# Side-chain replacements in a minibinder against a DUF4369 protein

The target is a DUF4369 domain-containing protein from Chryseobacterium.

Target sequence: MKKLQIFLLSLCFSAAIAQKQYSIELLFLTDTHEIAPHVEVTFMKENKTGAMIVKKVKANDKGLVKLNLSDTYFGTKDSLIIQSYYYTKDTYYFDYHEALSKNQFPFKKTVILEHIVPPTLEQINSSHVPPPPMLPQSSNKKSKK

Starting binder sequence: MRIIGQSSNGDREVLFERDGKIYLVRYERKDGRLEIYVKNYPDNEENLPLIERLFRSFRFFRR

All structures and outcomes here come from computer predictions, not laboratory measurements.

## Trial 1: R18M

The starting design is the current lead, and its R18, on strand 2, rests against target L121. Methionine is predicted to be harmless but is not kept. It retains that contact in a shifted pose, suggesting that the charge is dispensable.

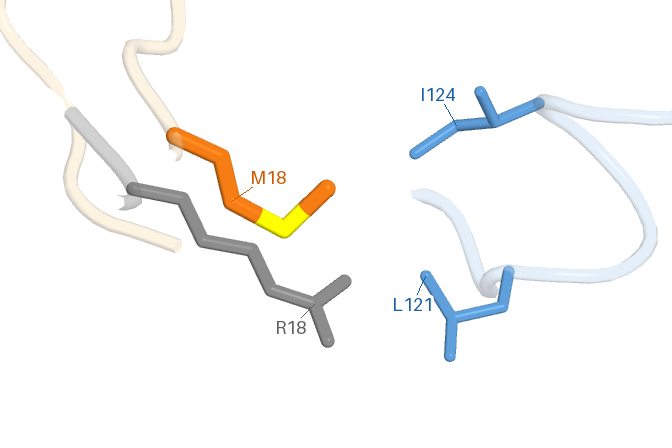
R18M near target L121 and I124, with the old side chain gray, the new one orange and target residues blue. Only one of the repeated predictions is pictured each time, with dashes for its possible hydrogen bonds; the discussion ignores those that don't recur across predictions.

## Trial 2: Y27W

On binder strand 3, Y27 lies against target F94 and I116 and hydrogen-bonds to the V117 backbone. The calculation is indifferent to tryptophan, so tyrosine stays. The pose shifts and the hydrogen bond disappears, but the larger ring still meets F94 and I116, which may compensate.

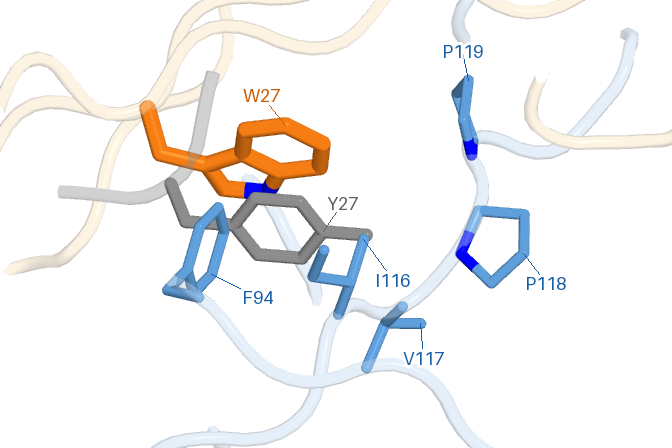
Y27W beside target F94 and I116 through P119.

## Trial 3: Q6S+G10T

Binder Q6, on strand 1, hydrogen-bonds to the target backbone at Y93 and D95 and touches F94, while binder loop residue G10 grazes target H97. The pair is predicted to diminish binding and is dropped.

In the shifted pose, T10 meets target H97, but S6 only brushes D95. Serine is probably too short to make glutamine's bonds, although losing a flexible loop glycine could also contribute.

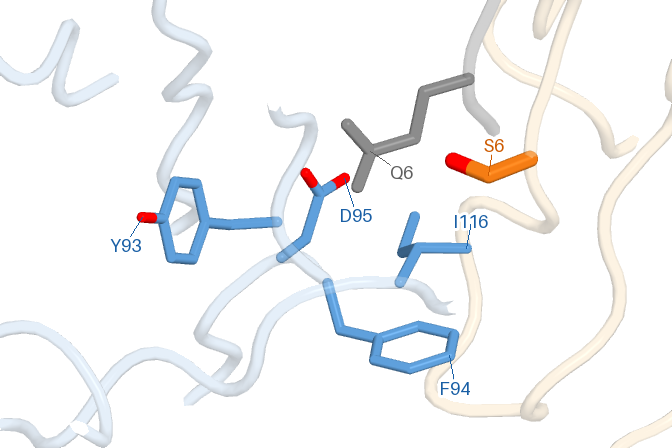
Q6S with target Y93, F94, D95 and I116.

## Trial 4: N40V

N40, on binder strand 4, has no persistent contact with the target. Valine is predicted to be helpful and joins the current lead. It makes no lasting contact either, so the interface does not explain the gain. Valine's preference for strands may steady the binder's fold.

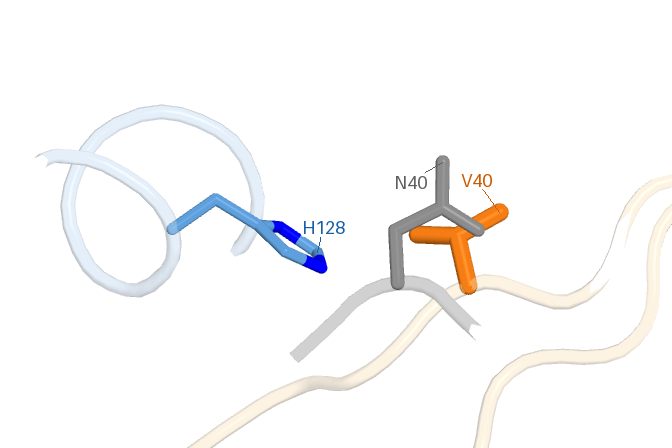
N40V with target H128.

## Trial 5: I3F

Binder I3, on strand 1, sits against target Y92 and I116. Phenylalanine is neither favored nor disfavored, and is not adopted. It touches the same residues, so extra nonpolar bulk alone appears to add little.

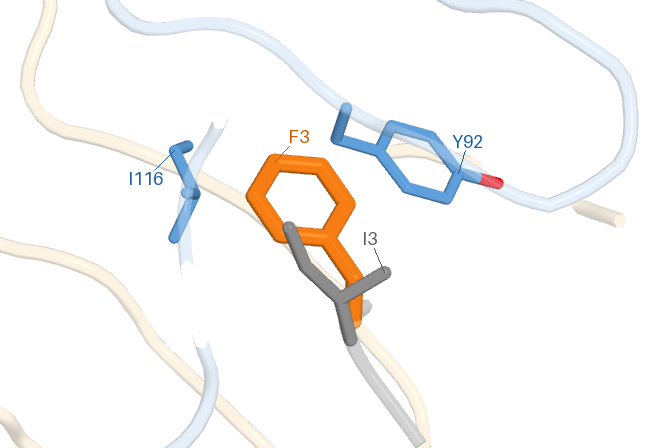
I3F beside target Y92 and I116.

## Trial 6: Y27V

Valine replaces binder Y27, whose ring meets target F94 and I116 and which bonds to the V117 backbone. This is predicted to be very harmful, and tyrosine remains.

V27 reaches only F94. Since tryptophan gives up the same hydrogen bond without penalty, the likely requirement is a side chain large enough to span both F94 and I116.

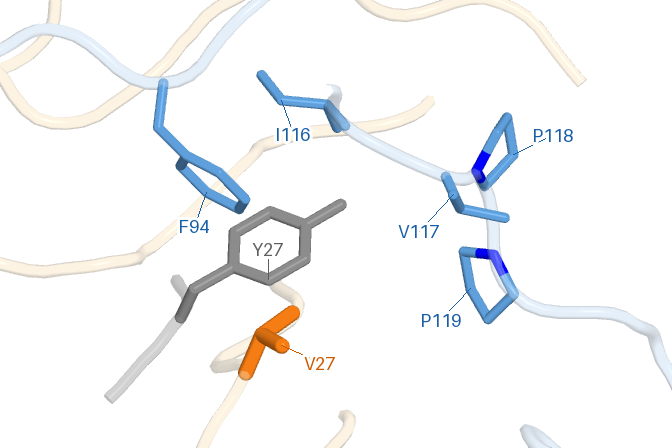
Y27V with target F94 and I116 through P119.

## Trial 7: I3Y+I36R

Binder I3 contacts target Y92 and I116, while I36, on binder strand 4, skims target P119, Q123 and S127. Together the replacements are predicted to boost binding, and both enter the current lead.

Y3 keeps the old contacts, reaches target P118, and hydrogen-bonds to T91 and the I116 backbone. R36 has no stable partner in this model. The pose also shifts, bringing binder F61 to target I116 and binder R62 to target E40 and Y85. Tyrosine's hydroxyl, which phenylalanine lacks, is a plausible cause, but neither replacement is tested alone.

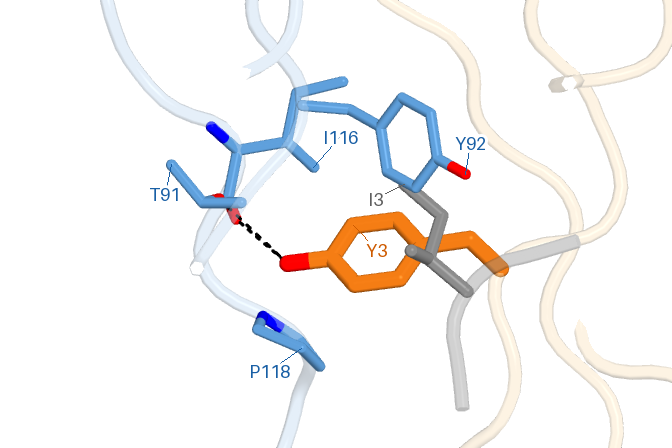
I3Y among target T91, Y92, I116 and P118.

## Trial 8: Y23L

Y23, on binder strand 3, leans on target I124. The calculation favors leucine, which is carried forward. L23 touches the same residue, while binder M1 loses its contact with it. A compact aliphatic side chain may fit I124 better, though the contacts alone do not show why.

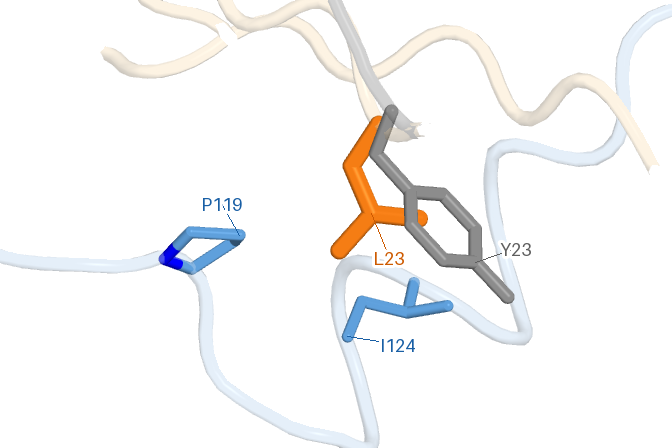
Y23L near target P119 and I124.

## Trial 9: V38F

In the current lead, V38 on strand 4 nestles against target P119, Q123 and I124. Phenylalanine is disfavored by the calculation and set aside. The ring trades I124 for target V129, while binder M1 and R36 lose their packing against target P118 and Q123, respectively. The added bulk probably disturbs the surrounding fit.

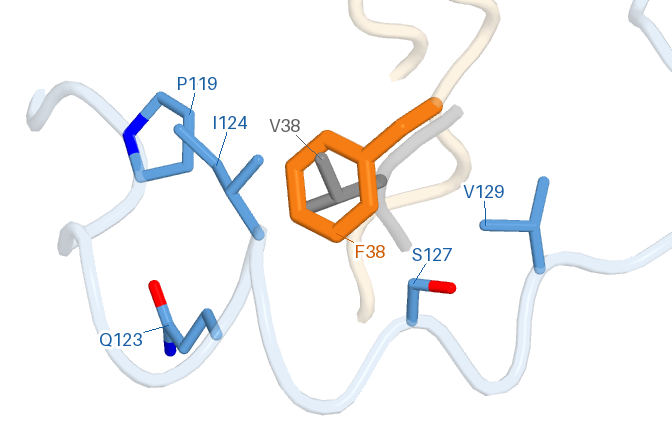
V38F with target P119, Q123, I124, S127 and V129.

## Trial 10: L34Q+L50R

Binder L34, on strand 4, makes glancing contact with target F94, and L50, in the binder's helix, has no regular target partner. Predicted binding diminishes, so the current lead stands.

Q34 hydrogen-bonds to target E114 and the H115 backbone and touches V117, but binder Y3 loses its bonds to target T91 and I116. New polar contacts in one place may come at the expense of better ones elsewhere.

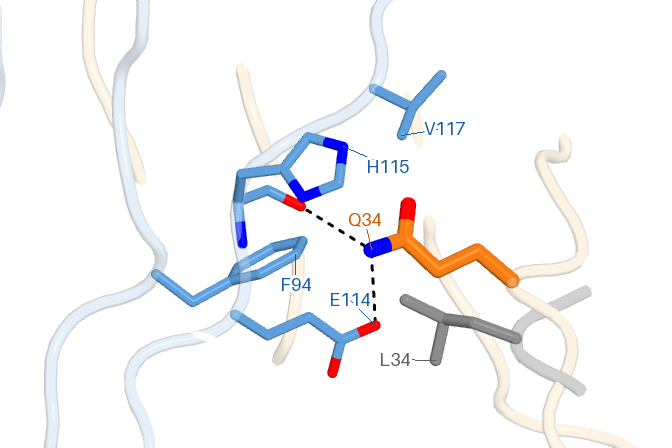
L34Q with target F94, E114, H115 and V117.

## Trial 11: L50R

The helix residue L50, which does not engage the target, is now replaced alone. Arginine is predicted to be harmless and is not retained. It makes no lasting target contact either, which points to L34Q as the likely source of the previous loss.

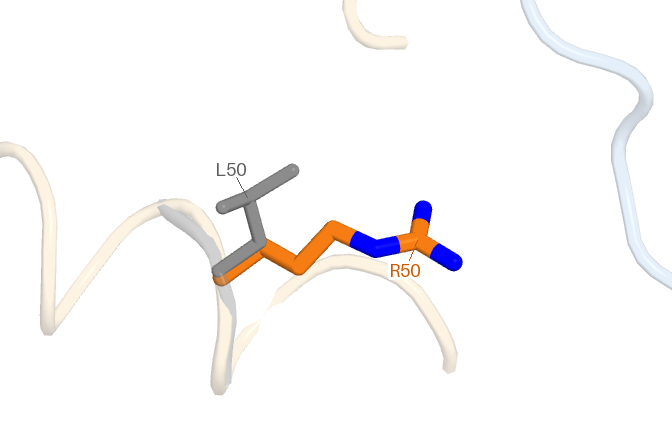
L50R, with the old binder overlaid on the new pose and no target residue near enough to draw.

## Trial 12: K39R

Binder K39, on strand 4, lacks a consistent target partner. Arginine leaves predicted binding about the same, so lysine stays. R39 finds no partner either, and with the charge preserved there is probably little for the target to sense.

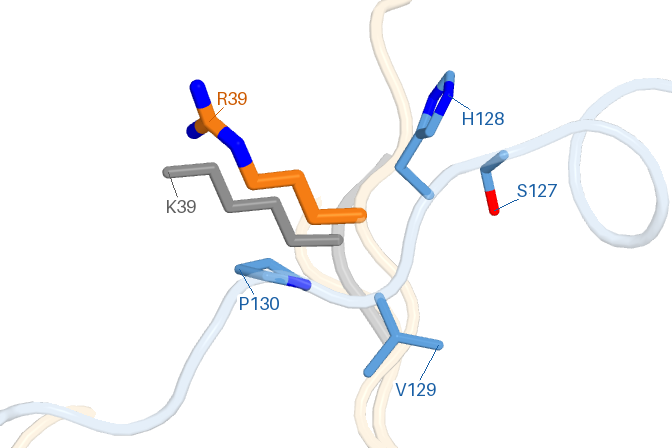
K39R with target S127 through P130.

## Trial 13: V14F

V14, on binder strand 2, fits against target F94 and I116. The calculation strongly disfavors phenylalanine, and it is discarded.

F14 touches the same residues, but the pose shifts. Binder Y3 loses its hydrogen bond to target T91, and binder Q6 its bond to the target's Y93 backbone. The space seems sized for a small side chain, with a ring forcing its neighbors out of position.

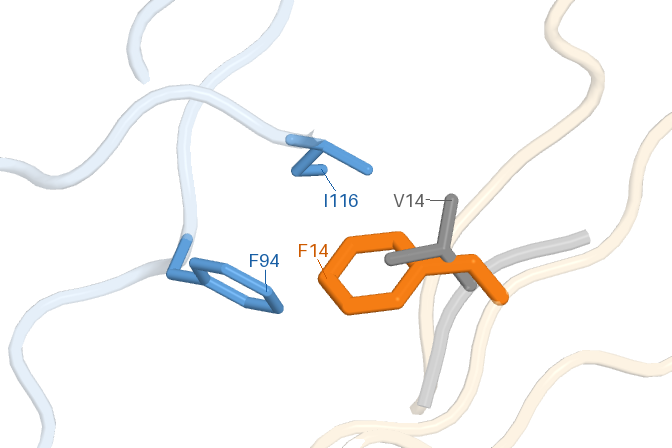
V14F against target F94 and I116.

## Trial 14: F61L+R62P

In the binder's terminal loop, F61 contacts target Y92 and I116. Its neighbor R62 forms a salt bridge with target E40, lies near the like-charged K56, and holds Y85 through packing and a backbone hydrogen bond. The pair is predicted to diminish binding sharply and is rejected.

L61 keeps only Y92, P62 disengages, and binder Y3 loses its hydrogen bonds. Proline removes both a charge and a backbone hydrogen-bond donor, while leucine offers less surface than phenylalanine. Either or both could be responsible.

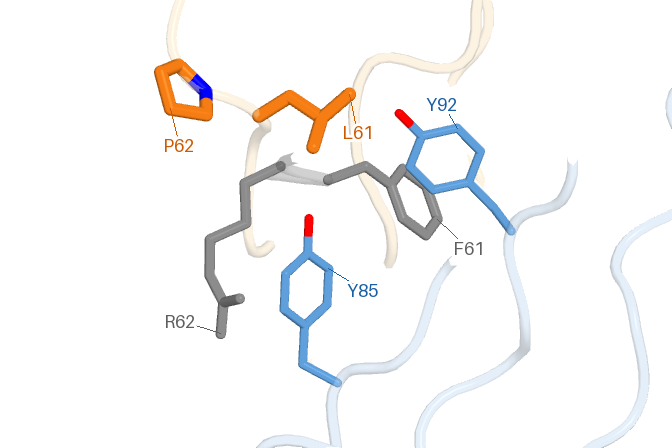
F61L+R62P near target Y85 and Y92, with the old binder overlaid on the new pose.

## Trial 15: R63K

The binder's last residue, R63, lies along target Y87 and Y92 and hydrogen-bonds to Y92 and the T88 backbone. Lysine is predicted to be harmless, leaving the current lead unchanged. It preserves the packing and the T88 bond and exchanges the Y92 bond for one to the target's K89 backbone, apparently an even trade.

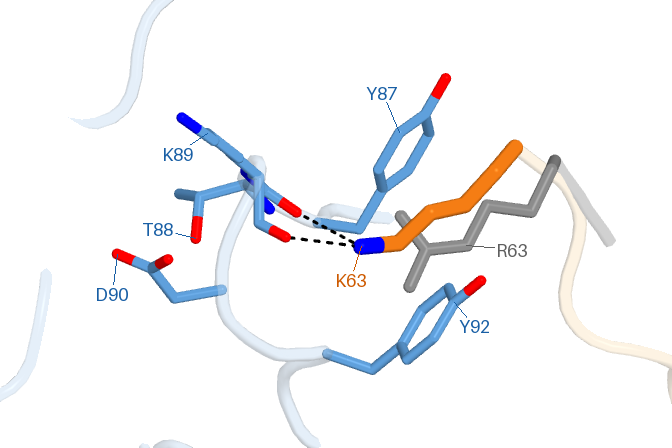
R63K with target Y87 through D90, and Y92.

## Trial 16: R29H

R29, on binder strand 3, makes a salt bridge with target E114. Histidine comes out neutral in the calculation and is not kept. It hydrogen-bonds to E114 instead, suggesting that a polar partner suffices here.

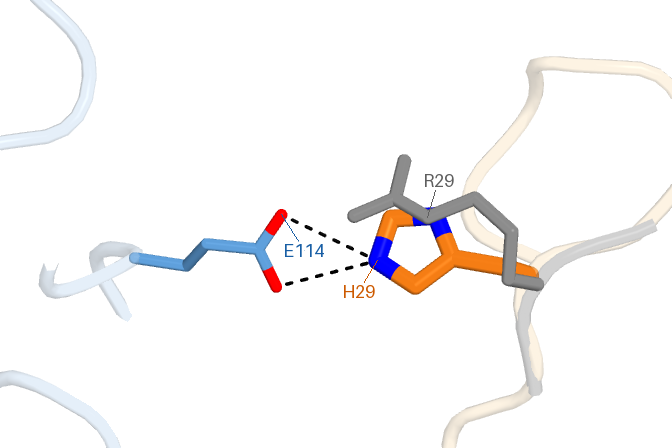
R29H beside target E114, with the old binder overlaid on the new pose.

## Trial 17: R36H

In the current lead, R36 on strand 4 touches target Q123 and hydrogen-bonds to the P118 backbone. Histidine is predicted to make little difference, so arginine remains. H36 both touches and hydrogen-bonds to Q123, which may offset the lost backbone bond.

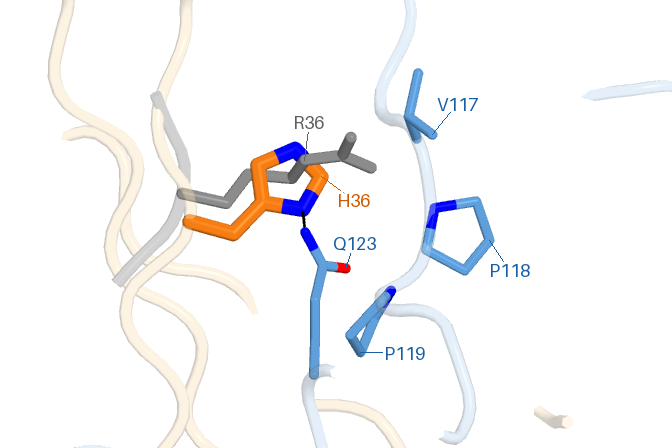
R36H with target V117, P118, P119 and Q123.

## The final design and what the target wants

The best design carries I3Y+Y23L+I36R+N40V and is predicted to bind far better than the starting design.

Final binder sequence: MRYIGQSSNGDREVLFERDGKILLVRYERKDGRLERYVKVYPDNEENLPLIERLFRSFRFFRR

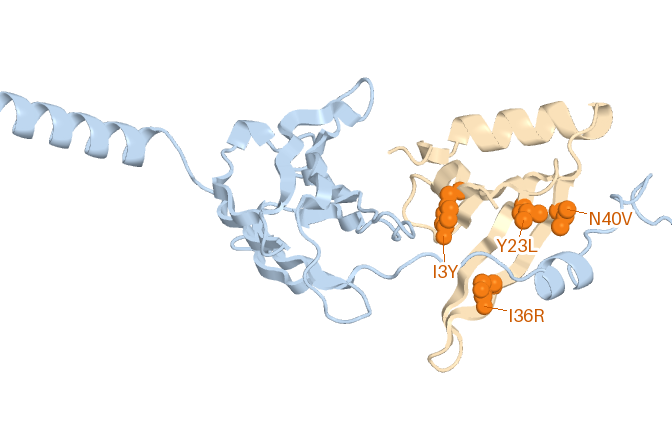
The final complex, with the target pale blue, the binder pale orange and side chains that differ from the start as orange spheres.

The predictions favor a binder that covers target F94 and I116 with carefully sized side chains: a small hydrophobic one at binder position 14 and a large aromatic one at 27. Toward target P119 and I124, they prefer aliphatic residues to rings at binder positions 23 and 38.

Around this nonpolar center, the favored design has Y3 and Q6 hydrogen-bonding to the target backbone, F61 against target Y92 and I116, and R62 paired with target E40. Support for these binder residues comes from paired replacements, so their separate contributions are uncertain. Valine is favored at binder position 40 despite making no lasting contact. Binder positions 29, 36 and 63 accept the alternative polar side chains tried, and 18, 39 and 50 also tolerate change.

The predictions argue against enlarging binder V14 or V38, shrinking Y27, and probably making L34 polar. They also disfavor Q6S+G10T and, strongly, F61L+R62P. Several disfavored designs gain contacts while losing the hydrogen bonds of Y3 or Q6, so a new contact is best weighed against what it displaces.